Interviewer: An arginine on a helix sits amid this site on a DUF1330 domain-containing protein from Betaproteobacteria. The binder is an antibody Fv, with heavy (HC) and light (LC) chains each numbered sequentially.

Target: MSVKIIGLIRLKDPAAFETYRSQVGATVERYRGSIVARGAVDKTWWNELPCAPFEAYVELSFPSAEDADRWATSPEYQALVPVRTAAMDLMLFRVVG

Starting design: VH: EVKLLESGPGLVQPSQTLSLTCTVSGFSLTQYDVSWVRQPPGKGLEWIAAIIFFGSTLYNSALKSRLSINRDTSKSQVFLKMNSLQTEDTAIYFCTRDDDGGGFDYWGPGTMVTVSS VL: DIQMTQSPPSLSASLGDKVTITCQASQDIKNVLAWYQQKPGKAPRQLIRYASKLELGTPSRFSGSGSGRDFSFSISNVASEDIASYYCLQGLKGSTFGAGTKLEIK

Computed backbone of the complex, before any changes:
């Protein structure tokens, strides 16, 4: 059963973001996933969670929860965490549906 | 079908400001980055600026002080301004779509800008 | 900033030859390197992404290899339609093109 991963992004450094993004796609594909959607936050009607503002959204798809877990904990993806941390504040979570 | 099309003034005088427009179709500016790349006659390609899908901007460090890039996502347009033009800024200016760092996968045909007195 | 040193600046080849173009990065760019073909009067066309992955529609006689700082691009069995300038692009930190290689057929 395929699963979705949602990322909510507050940008810190555009150059670091480019560096992160130039490499992350390959790690996702390595573990059978794909980047299926992204977008800019255009309007916020309500923010009733104690959530810092974010400005972008990304959505990944994996064939299974196990594939997504292997990607998230993989050496390939984990090697990108330092540049990710320089680039953005990120909330990344898996959704079953 | 993905398309990009540049438009600009053609001829501009030194010290003036260049204003270029890239009109895109077949994709949303809120989902893809757009870059500007220029090529002086008989010379190589030079990346100059990008606008990221959520609106942040990046500039070639050598040109940064003279550049600004912005967009109107509802009109599918990206705008480039370059101040204080010199004859060395004479080039074909291309807009291109950035595919997540894998390269520039779609290009406009380019627009020639000549900076001359 | 990352510099890309591309060589040779020009090549002359016979039909059917194998030719190789190189790019060297001033620092480690992993595999984040693309190759472009530009025919006179046209916009560039991307041939290769991530050093070795052919774009859809790129003939199999084109190939790329390398990682880190040293990258190669080869054309096997050069054909007349391959007359063009070729450029590498690093996309890891900003974007930097190599100076280009002009390929001519003797």
């Amino acid at each position: 059963m395929s699963v979705k991963i949602i990322g909510l992004i507050r940008l810190k450094d555009p150059a670091a973001f480019e560096t992160y993004r130039s490499q992350v796609g390959a790690t996702v594909e390595r573990y059978r996933g794909s980047i299926v959607a992204r977008g800019a936050v255009d309007k916020t009607w309500w923010n009733e969670l104690p959530c810092a503002p974010f400005e972008a959204y990304v959505e990944l798809s994996f064939p299974s929860a196990e594939d997504a877990d292997r990607w998230a904990t993989s050496p390939e993806y984990q090697a990108l965490v330092p540049v990710r941390t320089a680039a953005m504040d990120l909330m990344l979570f898996r959704v079953v549906g | 079908e993905v398309k990009l099309l540049e438009s600009g003034p053609g001829l501009v005088q030194p010290s003036q400001t260049l204003s270029l427009t890239c009109t895109v179709s077949g994709f949303s500016l809120t989902q893809y980055d757009v870059s500007w790349v220029r090529q002086p006659p008989g010379k190589g390609l030079e990346w100059i600026a990008a606008i990221i899908f959520f609106g942040s901007t990046l500039y070639n460090s050598a040109l940064k002080s003279r550049l600004s890039i912005n967009r109107d996502t509802s009109k599918s347009q990206v705008f480039l301004k370059m101040n204080s033009l010199q004859t060395e800024d004479t080039a074909i200016y291309f807009c291109t779509r950035d595919d997540d760092g894998g390269g520039f996968d779609y290009w406009g045909p380019g627009t020639m800008v000549t900076v001359s007195s | 900033d990352i510099q890309m040193t591309q060589s040779p600046p020009s090549l002359s080849a016979s039909l059917g030859d194998k030719v190789t173009i190189t790019c060297q990065a001033s620092q480690d760019i992993k595999n984040v390197l693309a190759w472009y073909q530009q025919k006179p009067g046209k916009a560039p066309r991307q041939l290769i992404r991530y050093a070795s992955k052919l774009e859809l529609g790129t003939p199999s006689r084109f190939s790329g290899s390398g990682s880190g700082r040293d990258f190669s691009f080869s054309i096997s069995n050069v054909a007349s339609e391959d007359i063009a300038s070729y450029y590498c692009l690093q996309g890891l930190k900003g974007s930097t093109f190599g100076a280009g290689t002009k390929l001519e057929i003797k």

What surrounds that arginine?

Designer: Target R21 lies in a helical stretch from P14 to E29, beside strands carrying L11, R38 and A56. All structures and binding changes here are computed, with no measurement to confirm them.

Interviewer: Would I regret ordering T to N at HC position 57?

Designer: Not really; predicted binding is unchanged. Either residue only grazes target P14, so the baseline, our best design so far, stays.

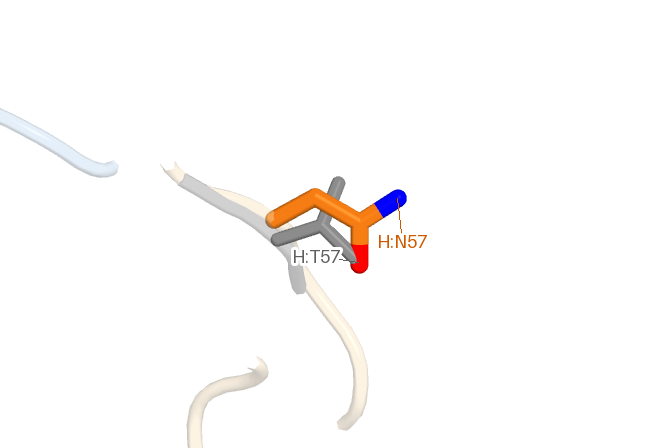
T to N at HC position 57, with no target residue close enough to draw; close-ups show old side chains gray, new ones orange and target residues blue. Dashes in these pictures mark polar contacts in a single prediction; only those that persist from model to model count as bonds in the text.

Interviewer: Is the variant with L to G at LC position 92 worse than the baseline?

Designer: Yes, it is predicted to be worse. Glycine keeps the backbone hydrogen bond to target T19 but loses leucine's packing against T19 and Q23, which probably explains the drop. Leucine stays.

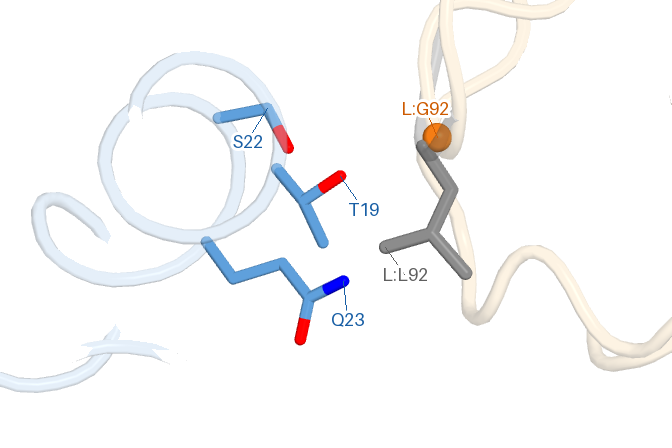
L to G at LC position 92, with target T19, S22 and Q23.

Interviewer: Does D to F at HC position 33 make the binder stick better?

Designer: No, modelled binding weakens. Phenylalanine packs against target F17 and E18 but gives up the salt bridge to R21. Pairing that charge seems worth more than the added packing, so aspartate remains.

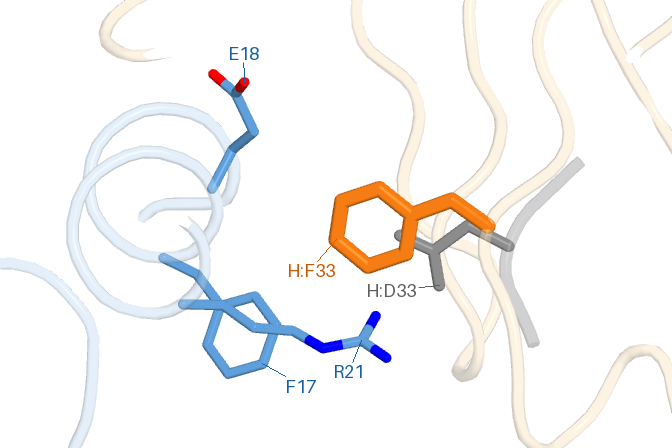
D to F at HC position 33, with target F17, E18 and R21.

Interviewer: Is F to Y at HC position 54 neutral?

Designer: No, it is predicted to be beneficial, and joins the baseline. The ring still contacts target L11 and F17, leaves A40 and A56, and gains a hydrogen bond to E18, plausibly through its hydroxyl. Elsewhere, packing on P14 is lost while LC R49 pairs with target E29, so the new bond may be only part of the reason.

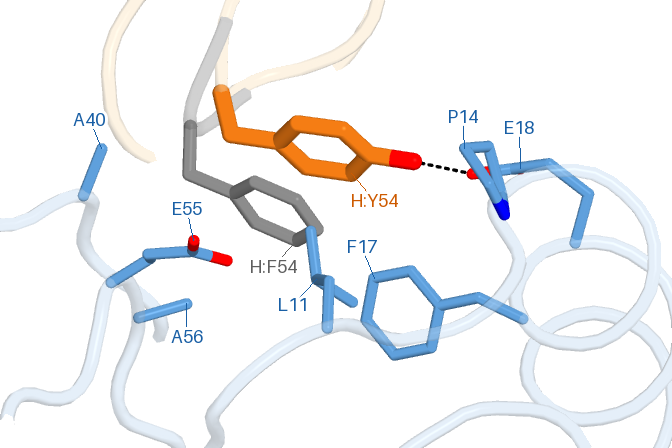
F to Y at HC position 54, with target residues including L11, F17, E18, A40 and A56.

Interviewer: Is K to H at LC position 53 harmful or helpful?

Designer: Neither, by prediction. Lysine's salt bridge to target E29 gives way to a glancing contact, perhaps tolerated because LC R49 also pairs with E29 in the baseline. Lysine stays.

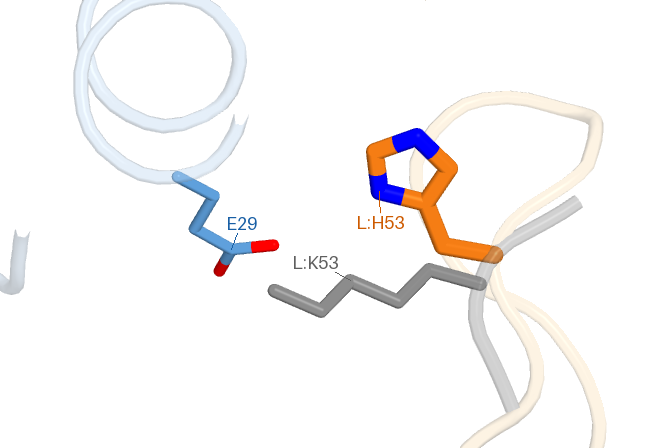
K to H at LC position 53, with target E29.

Interviewer: Would I regret D to L at HC position 99?

Designer: Not really; expected binding holds level. Aspartate bridges to target R38, whereas leucine finds no lasting contact. Neighbouring HC D100 may supply enough negative charge. The baseline stands.

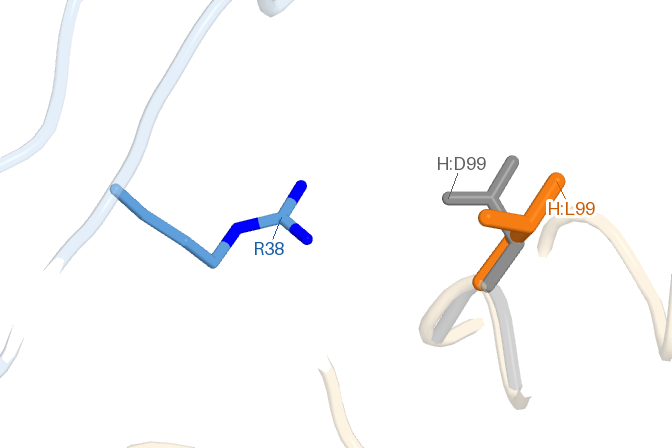
D to L at HC position 99, with target R38.

Interviewer: Does the variant with L to F at LC position 92 bind worse?

Designer: No, the predictions are comparable. Both residues pack against target Q23 and make a backbone hydrogen bond to S22. The ring also reaches T19, without evident benefit, so leucine remains.

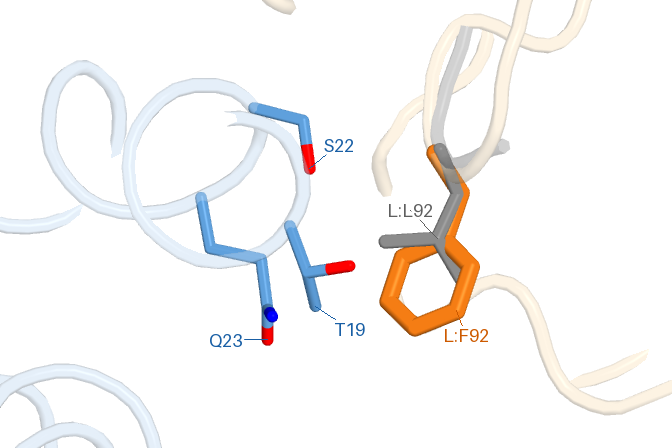
L to F at LC position 92, with target T19, S22 and Q23.

Interviewer: Does K to N at LC position 53 strengthen binding?

Designer: No, computed binding stays roughly where it was. A hydrogen bond to target E29 replaces the salt bridge, again suggesting this charge is dispensable. It isn't carried forward.

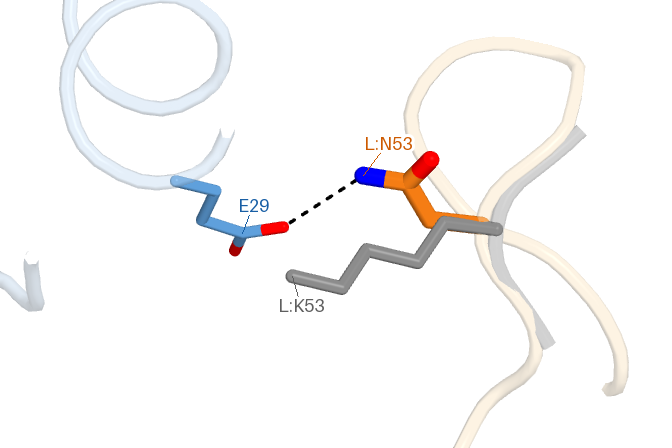
K to N at LC position 53, with target E29.

Interviewer: Is G to S at LC position 91 a neutral replacement?

Designer: Yes, neutral in the model. Both residues merely brush target S22, and the hydroxyl gains no partner on the target. Glycine stays.

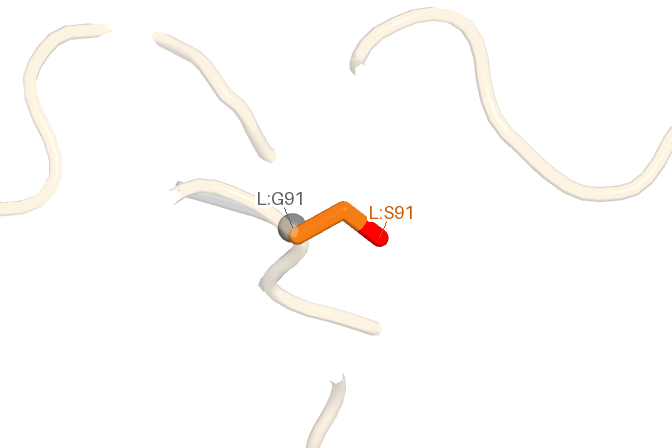
G to S at LC position 91, with no target residue close enough to draw.

Interviewer: Does F to V at HC position 53 harm or help the complex?

Designer: It is predicted to harm it. Phenylalanine spans helix and strands, packing against target F17, R21, R38, G39 and A56. Valine only skims R21 and A40, and is probably too short to fill the space. HC Y54 picks up target A40 and A56, apparently without compensating. The baseline keeps phenylalanine.

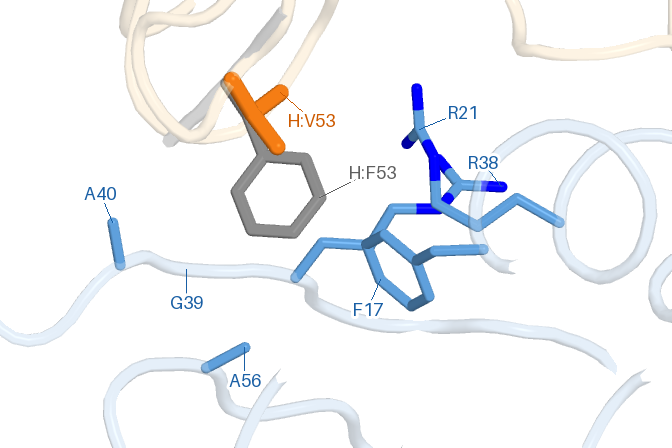
F to V at HC position 53, with target F17, R21, R38, G39, A40 and A56.

Interviewer: Is G to K at HC position 102 an order I'd regret?

Designer: No, it improves predicted binding and becomes the baseline. Glycine has no stable contact, while the long, positive lysine reaches target E29 for a salt bridge. HC Y32 and D100 also gain packing against target R38, and D100 against I35, so a resettled loop may contribute.

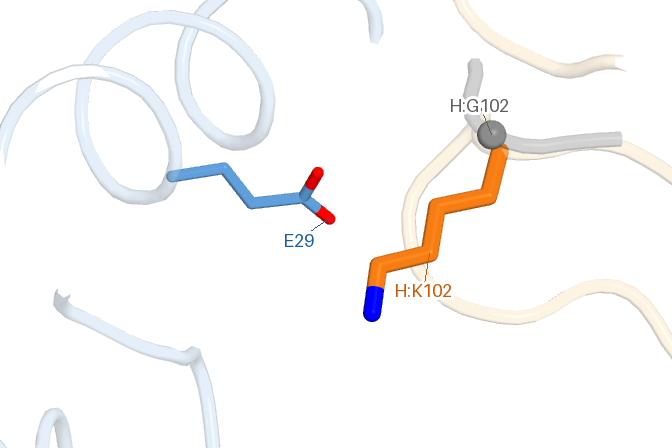
G to K at HC position 102, with target E29.

Interviewer: Is the variant with D to G at HC position 99 a weaker binder?

Designer: No, modelled binding is similar. The bridge to target R38 disappears, as with leucine, and again seems expendable. The baseline is unchanged.

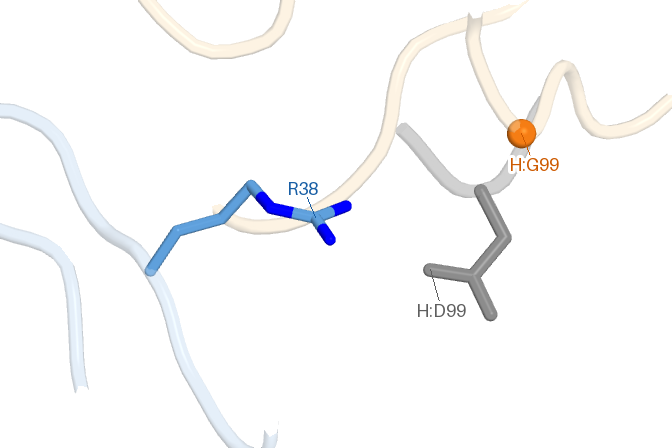
D to G at HC position 99, with target R38.

Interviewer: Does L to Y at LC position 92 tighten the grip?

Designer: No, expected binding hardly moves. Tyrosine keeps the packing on target Q23 and adds T19. Together with glycine and phenylalanine, this suggests that some bulk matters, but leucine supplies enough. It stays.

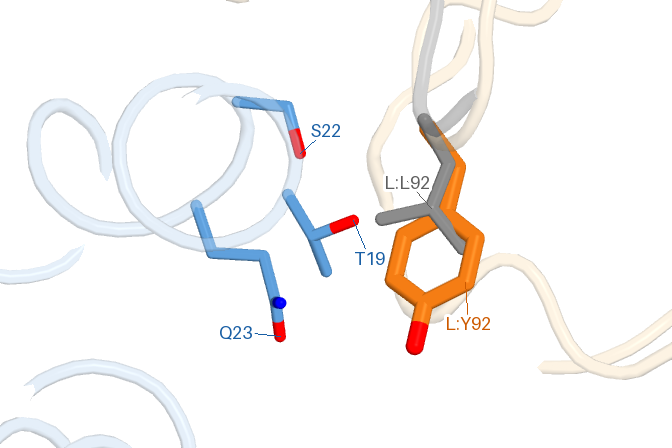
L to Y at LC position 92, with target T19, S22 and Q23.

Interviewer: Is L to F at HC position 58 neutral for binding?

Designer: No, the model finds it beneficial, and it enters the baseline. Leucine by now scarcely reaches target E18, whereas the broader ring lies against P14, A15 and E18. Covering that end of the helix likely helps, as may renewed contact between LC L92 and target T19.

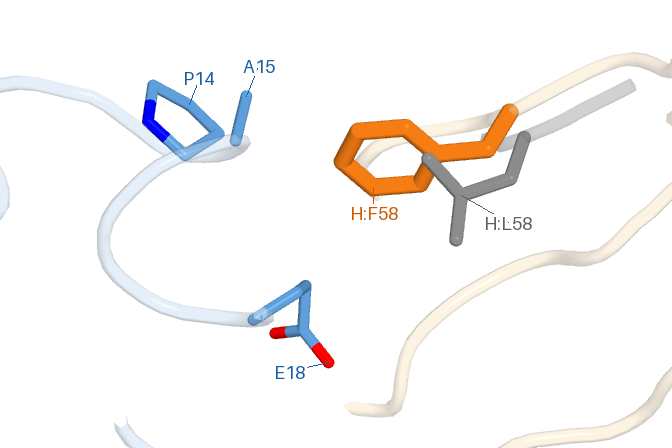
L to F at HC position 58, with target P14, A15 and E18.

Interviewer: Is K to S at LC position 93 helpful or harmful?

Designer: Neither; the prediction is roughly neutral. A faint contact with target T19 vanishes, as does LC L92's backbone hydrogen bond to it, at no apparent cost. Lysine remains.

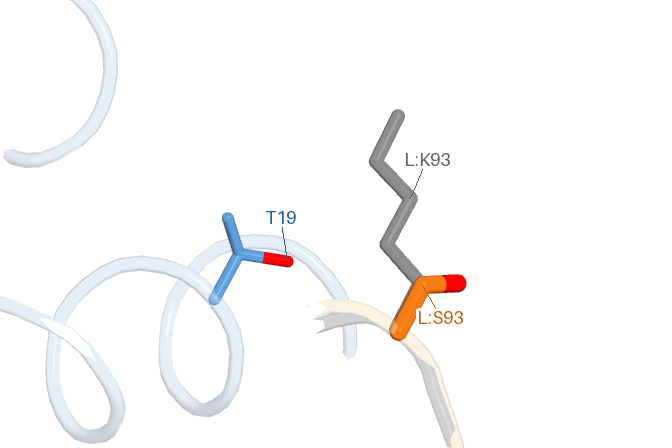
K to S at LC position 93, with target T19.

Interviewer: Which design comes out best?

Designer: The one with three HC replacements: F to Y at position 54, G to K at position 102 and L to F at position 58. Its predicted binding is far better than the start's, with a confidently modelled interface.

Final design: VH: EVKLLESGPGLVQPSQTLSLTCTVSGFSLTQYDVSWVRQPPGKGLEWIAAIIFYGSTFYNSALKSRLSINRDTSKSQVFLKMNSLQTEDTAIYFCTRDDDGKGFDYWGPGTMVTVSS VL: DIQMTQSPPSLSASLGDKVTITCQASQDIKNVLAWYQQKPGKAPRQLIRYASKLELGTPSRFSGSGSGRDFSFSISNVASEDIASYYCLQGLKGSTFGAGTKLEIK

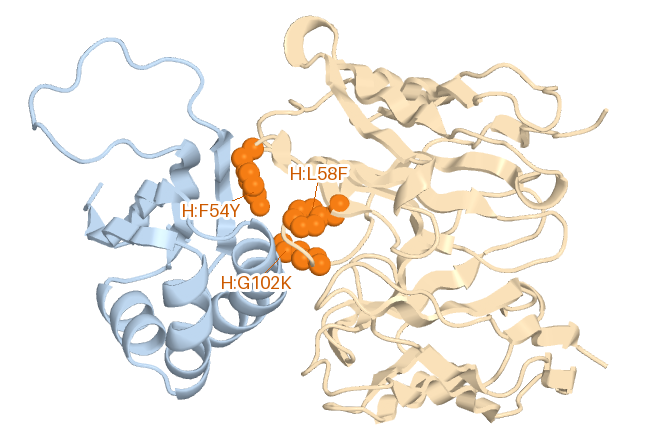
The final complex, target pale blue and binder pale orange, with side chains that differ from the start as orange spheres.

Interviewer: What does this target want from a binder?

Designer: The predictions favor an aromatic cluster: HC F53 between helix and strands, HC Y54 packing on target F17 and hydrogen bonding to E18, and HC F58 over target P14 and A15. They favor acidic partners for the arginines, with HC D33 facing target R21; HC D100 bridges R21 and R38, though no variant tests it. Lysine is favored at HC position 102, but its bridge to target E29 is absent from the final model, leaving the reason uncertain.

LC position 92 suits leucine or an aromatic against target T19 and Q23. HC positions 57 and 99 and LC positions 53, 91 and 93 tolerate the replacements tried. The predictions argue against shrinking HC F53, stripping the side chain from LC L92, or trading the charge of HC D33 for a ring.